Engineer: The site on the bacterial ribosomal protein S18 acetylase RimI mixes exposed hydrophobic side chains with charged groups and bare backbone. How does a small helical binder cover the greasy parts without leaving polar atoms buried and unpaired?

The target sequence is: MNCKCRIFKNDDIVALNNLIAELGYNVDQKELEKNIHEIQMRGGAIFTAEVGNEVVGSVCAIIDVRLAEGVYAEIVSLVVSSNHRGKGFGKELVHAAECWAKNHVKKIRVRANVTRTAAHSFYDALGFKEDKEQKVFIKYM

The starting minibinder, 69 residues long, is: SEDEVAEWLMKNGNFREISAFQLAVNRPTDESVRLAARLARDSATPEFVRRFTEVLGPRLGRVFLEGLR

Predicted structure:
């Protein structure tokens, strides 16, 4: 099976919105466009996986900076169409993000809910190591 | 073409060049191109600059080159 991972194009926006909807998120397309622009303005990147001319998955990675940790990359979204899961597209997408970050940051990070064992196994198979668990607190402003 | 430069970047580009490309080609405005120049300033290779300015066209290409200074 061959897929082509490439840099996100604006023509991909409808397909990306559909992929996000598969995950249960209701994001207006206009708002998605604004979020993509913000990610790109801050130095982030988006890659898509394509089979033929069909977009089947996407990864979004950002550059994050912490006072004590310095500069690193973080995968903040990874989605593969339900019809194309289990075929290595997620691996190819993570590889694209890694290549994008390679030689420019000390590490690439991803966060997965502690209850999602399939996601943990996926990242472990790709050479990621468990680092820590954190509680997430939110306050609406 | 835009697609040819994107394919070249997937194989040859560094992370700042790729981010700058996405920002500017998705929103080809003076502001976006100046931001792209800032993103790529310290790491843009001559080959990226040549290929990217061809995609941007003469006017936005000049905006990019000025932003690199």
């Amino acid at each position: 099976m061959n897929c082509k991972c490439r840099i996100f194009k604006n023509d991909d926006i409808v397909a990306l919105n559909n992929l996000i909807a598969e995950l249960g998120y209701n994001v207006d397309q206009k708002e998605l466009e604004k979020n993509i622009h913000e990610i790109q303005m801050r130095g982030g990147a988006i890659f898509t996986a394509e089979v033929g001319n069909e977009v089947v998955g996407s990864v979004c990675a950002i550059i994050d900076v912490r006072l004590a940790e310095g500069v690193y990359a973080e995968i903040v979204s990874l989605v593969v169409s339900s019809n194309h899961r289990g075929k290595g597209f997620g691996k190819e997408l993570v590889h694209a993000a890694e290549c994008w970050a390679k030689n420019h940051v000390k590490k690439i990070r991803v966060r997965a809910n502690v209850t999602r064992t399939a996601a943990h196994s996926f990242y472990d198979a790709l050479g990621f190591k468990e680092d820590k668990e954190q509680k997430v607190f939110i306050k609406y402003m | 073409s835009e697609d040819e430069v994107a394919e070249w970047l997937m194989k040859n580009g560094n992370f700042r060049e790729i981010s700058a490309f996405q920002l500017a080609v998705n929103r080809p405005t003076d502001e976006s191109v100046r931001l792209a120049a800032r993103l790529a300033r310290d790491s843009a290779t001559p080959e990226f600059v040549r290929r990217f300015t061809e995609v941007l066209g003469p006017r936005l290409g000049r905006v990019f080159l000025e932003g690199l200074r």

Analyst: We can compare binder mutations one at a time, each against the working design, meaning the best so far. All structures and binding changes here are computed predictions, not observations.

Engineer: Take p.Gln22Asp, in helix 2. The glutamine lies against target Ile7, Gln40 and Ala45 and hydrogen-bonds to the backbone of Ile46.

Analyst: Predicted affinity is lower, and the binder has no reliable placement. Aspartate is probably too short to reach that backbone, and it brings a charge close to nonpolar groups.

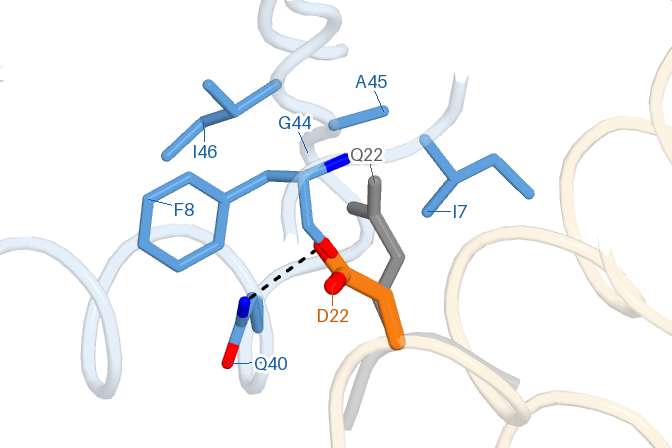
Binder p.Gln22Asp, with the old side chain gray, the new one orange, and target residues including Ile7, Gln40 and Ile46 blue. In every panel, a dashed line is a polar contact in that particular model; the description keeps to bonds found in a majority of the models.

Engineer: What about p.Ala6Met in helix 1, where alanine only grazes target Ile7?

Analyst: The modelled interaction is essentially unchanged. Methionine reaches target Arg6, Ile7 and Lys9, but the added contact may only repay the cost of ordering a flexible chain. Alanine stays.

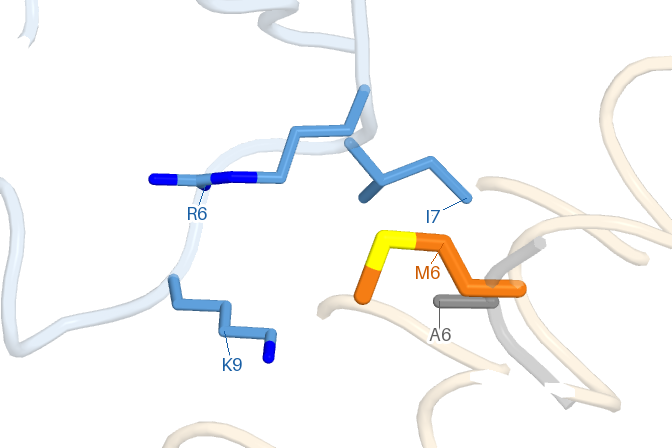
Binder p.Ala6Met beside target Arg6, Ile7 and Lys9.

Engineer: In the following loop, binder Asn14 rests against target His104. What does p.Asn14His do?

Analyst: It is computed to be neutral. Histidine keeps that contact and adds a hydrogen bond to His104, while binder Phe15 loses its backbone bond to target Trp100. The two effects may cancel.

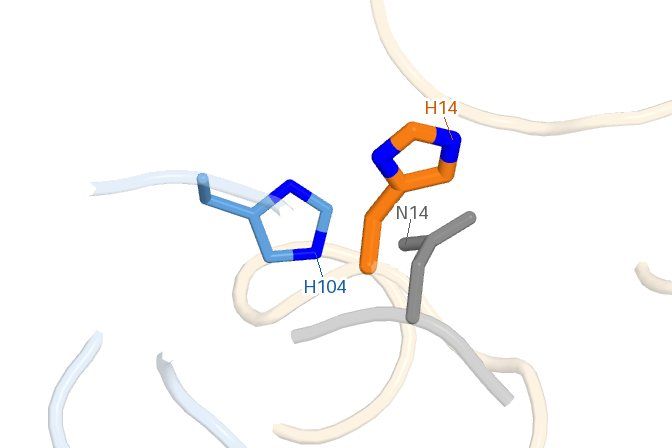
Binder p.Asn14His beside target His104.

Engineer: And p.Asn26Tyr? This helix 2 asparagine touches target Asn10, with hydrogen bonds involving each residue's backbone.

Analyst: Predicted affinity holds about level. Tyrosine lies against Asn10 without those bonds, so its broad ring perhaps compensates for them. Asparagine remains.

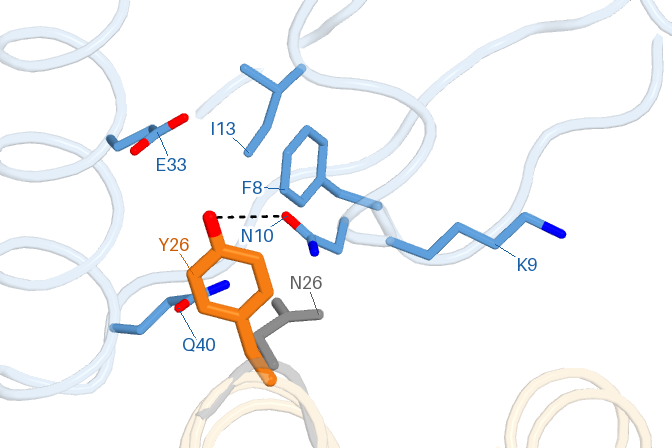
Binder p.Asn26Tyr near target Phe8, Lys9, Asn10 and Gln40.

Engineer: Return to binder Gln22, with its bond to the target's Ile46 backbone. How does p.Gln22Ile fare?

Analyst: It is predicted to destabilize the complex, and the new contacts are uncertain. Neither isoleucine nor aspartate substitutes, which suggests that glutamine's reach and neutral amide both matter.

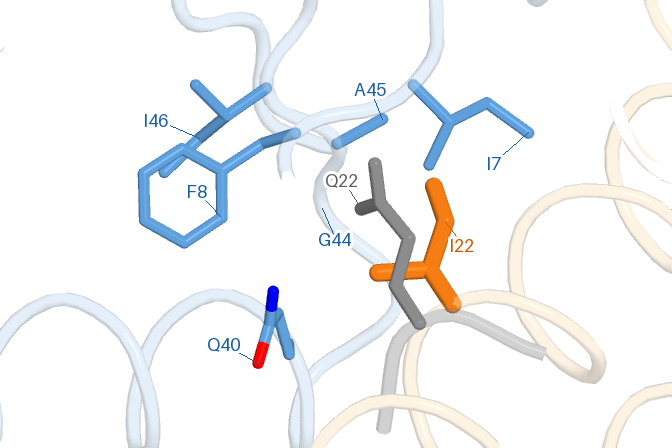
Binder p.Gln22Ile among target Ile7, Gln40, Ala45 and Ile46.

Engineer: Binder Met10, in helix 1, nestles against target Cys5, Arg6, Ile7 and Phe47. What happens with p.Met10Lys?

Analyst: The modelled interaction gets weaker, with no dependable bound structure. Lysine has a similar length, but its charge probably suits neither the hydrophobic patch nor the nearby arginine.

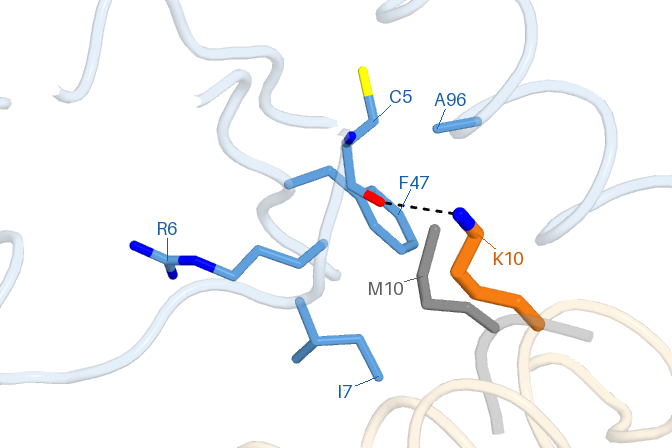
Binder p.Met10Lys near target Cys5, Arg6, Ile7 and Phe47.

Engineer: Its neighbor Leu9 contacts only target Ile7. What of p.Leu9Lys?

Analyst: That is computed to be unfavorable, and the binding geometry is unresolved. Leucine likely helps shield Ile7 from water, a job that a charged side chain does poorly.

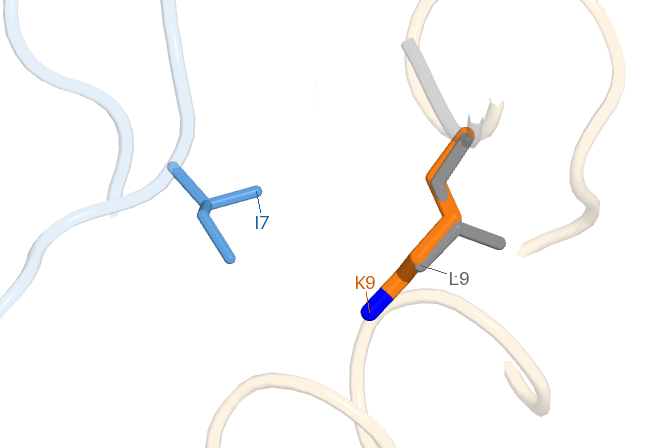
Binder p.Leu9Lys beside target Ile7.

Engineer: Binder Phe21 meets the same target Ile7 from helix 2. How does p.Phe21Ile compare?

Analyst: Predicted affinity is lower. No trustworthy arrangement emerges, but hydrophobicity alone seems insufficient: a shorter, branched side chain may not cover what the ring covers.

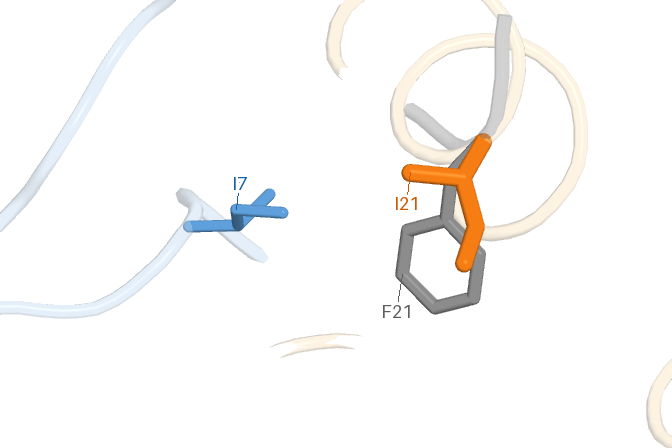
Binder p.Phe21Ile beside target Ile7.

Engineer: Consider p.Ser19Phe, also in helix 2. Serine sits against target Gly43 and hydrogen-bonds to Trp100 and the backbones of Gly43 and Gly44.

Analyst: This design is predicted to destabilize the complex and cannot be placed with confidence. Phenylalanine lacks the hydroxyl and is probably too bulky for so close an approach to the target backbone.

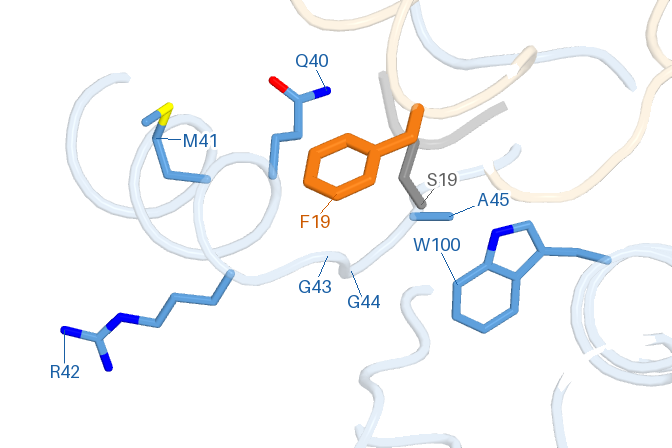
Binder p.Ser19Phe near target Gly43, Gly44 and Trp100.

Engineer: In the loop after helix 2, binder Arg27 touches and hydrogen-bonds to target His37. What does p.Arg27Phe give?

Analyst: Predicted affinity is far higher, and this becomes the working design. The ring lies against Glu33, Ile36 and His37 on a target helix. Binder Ser32 gains a hydrogen bond to target His37, while binder Gln22 loses its packing against target Gln40. A rigid nonpolar ring likely covers this helical face better than flexible, charged arginine.

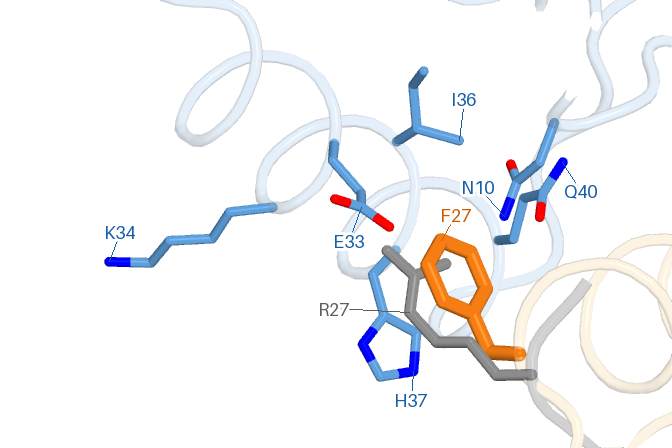
Binder p.Arg27Phe near target Glu33, Ile36 and His37.

Engineer: With Ser32 in binder helix 3 now bonded to target His37, what about p.Ser32Thr?

Analyst: The modelled interaction stays much the same, so serine is kept. Threonine only brushes His37, suggesting that the hydrogen bond contributes little.

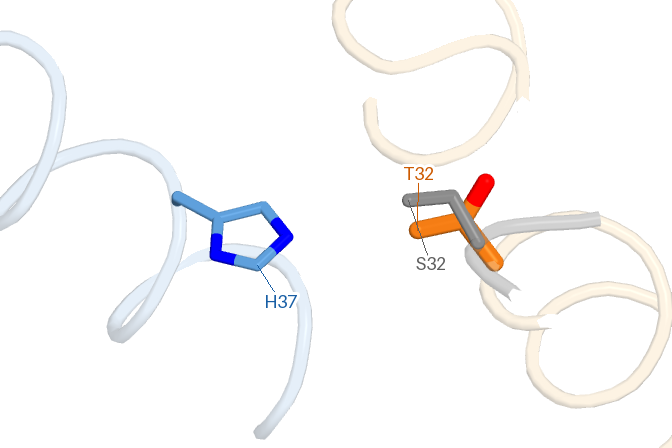
Binder p.Ser32Thr beside target His37.

Engineer: Next is p.Phe15Ala, in helix 2. Phenylalanine contacts target Ile63, Trp100 and His104, and its backbone bonds to Trp100.

Analyst: It is computed to be favorable and is carried forward. Alanine gives up Ile63 but retains the other contacts and the backbone bond, and binder Arg16 now reaches target His104. Removing the ring may let the helix settle more comfortably.

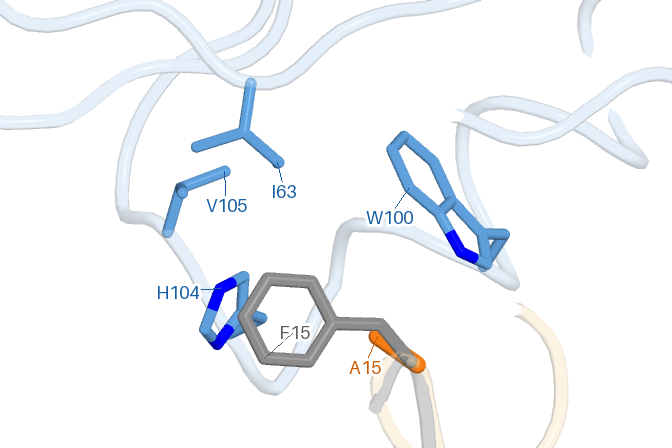
Binder p.Phe15Ala near target Ile63, Trp100 and His104.

Engineer: Farther along that helix, binder Leu23 leans on target Gln40 and Met41. What follows from p.Leu23Phe?

Analyst: Predicted affinity is about the same, so leucine stays. The ring adds target His37. Binder Ser19 gains a bond to the target's Gly44 backbone, and binder Gln22 bonds to the target's Phe8 backbone while trading packing against Ala45 for Gln40. Binder Ser32 loses its bond to target His37. This looks like rearrangement without net benefit.

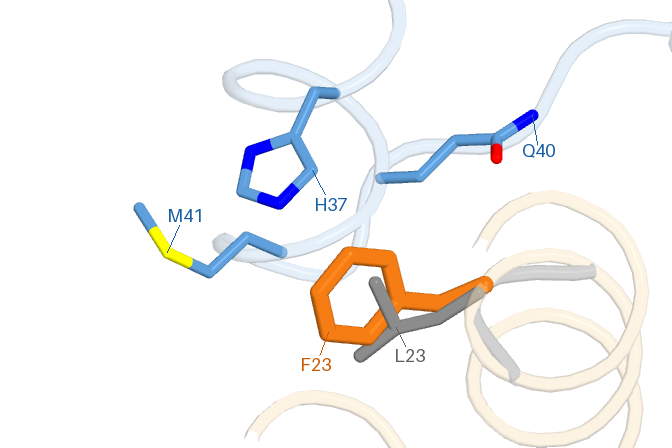
Binder p.Leu23Phe beside target His37, Gln40 and Met41.

Engineer: The working design therefore still has Ser32 bonded to target His37. How about p.Ser32Gln?

Analyst: The modelled interaction gets weaker. Glutamine both bonds to and presses against His37, and binder Gln22 regains packing with target Gln40, so the contacts don't explain the result. Immobilizing a longer side chain is one possible cost.

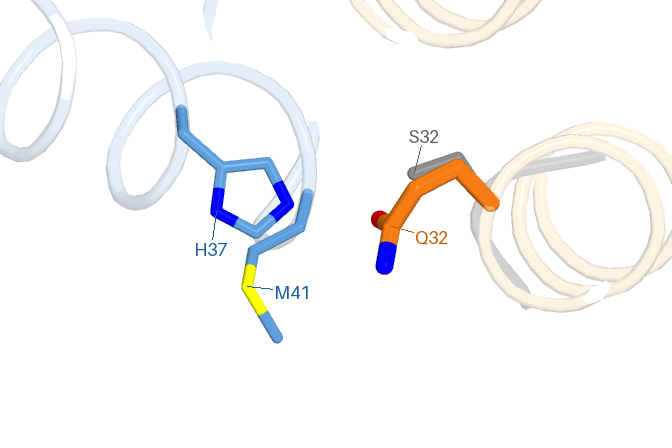
Binder p.Ser32Gln near target His37 and Met41.

Engineer: Also in helix 3, binder Leu35 contacts target Met41. What does p.Leu35Ala do?

Analyst: It is predicted to stabilize the complex and joins the working design. Alanine still touches Met41, so the contacts offer no clear reason. Perhaps the smaller group relieves crowding.

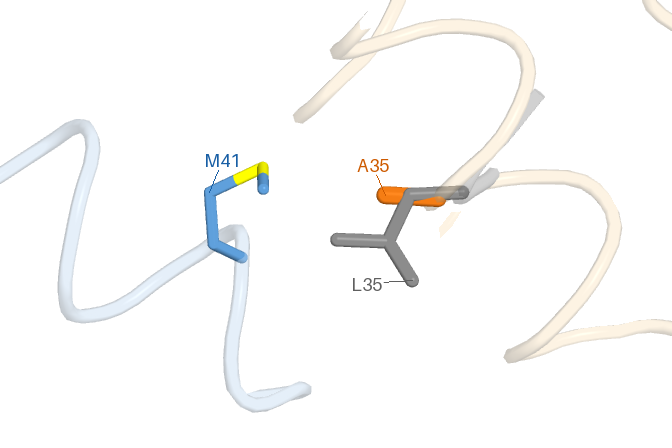
Binder p.Leu35Ala beside target Met41.

Engineer: Binder Phe27 covers target Glu33, Ile36 and His37. How does p.Phe27His compare?

Analyst: Predicted affinity is lower. Histidine keeps His37 and hydrogen-bonds to target Gln40, but leaves Glu33 and Ile36, and binder Asn26 loses its own bond to Gln40. The smaller, more polar ring probably covers the helix less well.

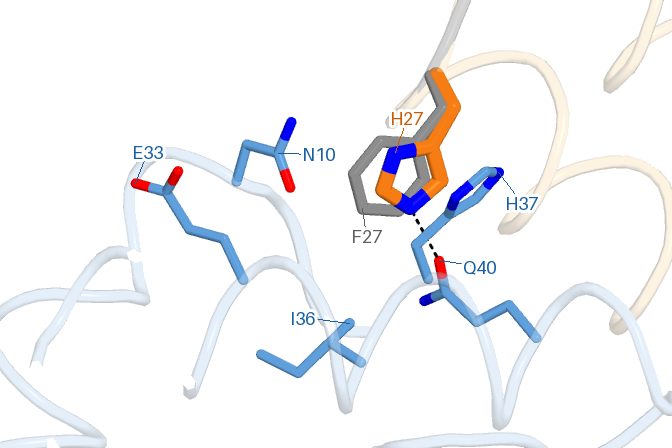
Binder p.Phe27His near target Glu33, Ile36, His37 and Gln40.

Engineer: And p.Phe27Trp, replacing the same phenylalanine on that target helix?

Analyst: It is computed to be roughly neutral, so phenylalanine stays. Tryptophan contacts target Asn10, Glu33 and His37 and bonds to Gln40, again at the expense of binder Asn26. Since histidine makes the same exchange, a large hydrophobic ring surface seems to be what counts.

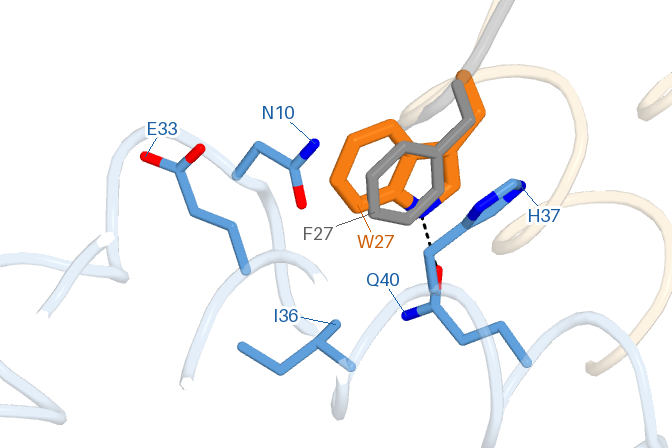
Binder p.Phe27Trp near target Asn10, Glu33, His37 and Gln40.

Engineer: In the working design, Asn26 touches target Lys9 and Asn10 and hydrogen-bonds to Gln40 and the Phe8 and Asn10 backbones. Its own backbone also bonds to Asn10. What happens with p.Asn26Gln?

Analyst: The modelled interaction gets much weaker. Glutamine keeps the Phe8 and Gln40 bonds and lies against Phe8, but loses Lys9 and Asn10, while binder Phe27 parts from target Glu33. The extra methylene may misplace the amide and disturb the neighboring ring. Tyrosine is tolerated in the starting design, but it retains contact with Asn10, and that design lacks both Phe27 and this fuller network.

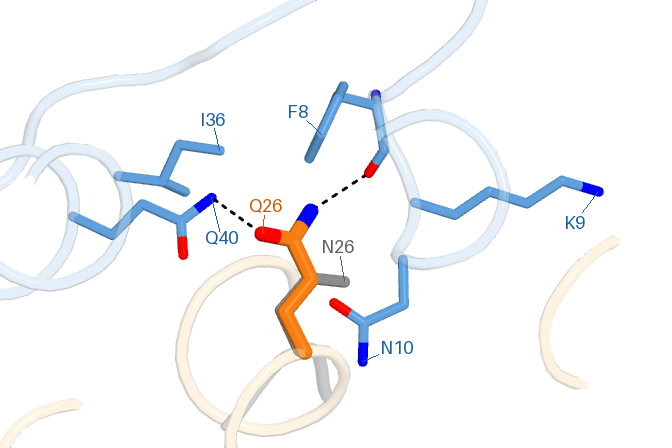
Binder p.Asn26Gln near target Phe8, Lys9, Asn10 and Gln40.

Engineer: Which design ranks highest overall?

Analyst: It is p.Phe15Ala/p.Arg27Phe/p.Leu35Ala, with a confidently modelled interface and far higher predicted affinity than the start.

Its sequence is: SEDEVAEWLMKNGNAREISAFQLAVNFPTDESVRAAARLARDSATPEFVRRFTEVLGPRLGRVFLEGLR

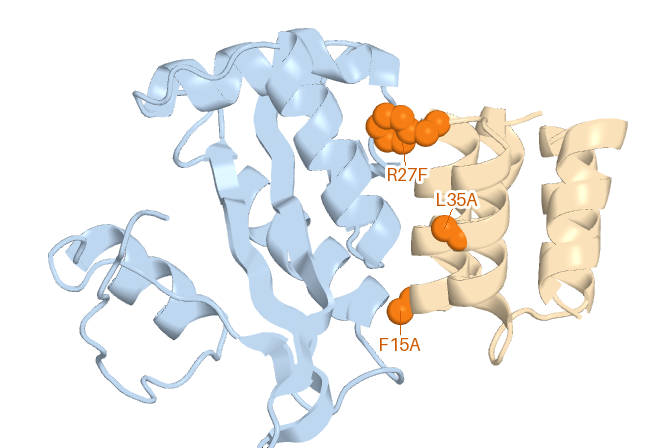
The whole final complex, with the target pale blue, the binder pale orange, and the side chains of p.Phe15Ala/p.Arg27Phe/p.Leu35Ala as orange spheres.

Engineer: So what does this target want from a binder?

Analyst: The predictions favor a nonpolar cover over target Ile7 and Phe47, built from binder Leu9, Met10, Ile18 and Phe21, and a large aromatic, phenylalanine or tryptophan, at binder position 27 against the helix bearing target His37. They also favor closely fitted polar side chains that pair with target backbone: binder Ser19, Gln22 and Asn26. At binder positions 15 and 35, facing target Trp100 and Met41 respectively, alanine is preferred to the bulkier originals. Binder Asp3 and Glu7 form salt bridges with target Lys9 and Lys4, though no variant tests them or binder Ile18.

The predictions argue against lysine in the hydrophobic cover, isoleucine at binder position 21, bulk at 19, aspartate or isoleucine at 22, arginine or histidine at 27, and glutamine at 26 or 32. Extra contacts alone often bring no predicted gain, so each side chain's size and polarity should match the patch it faces.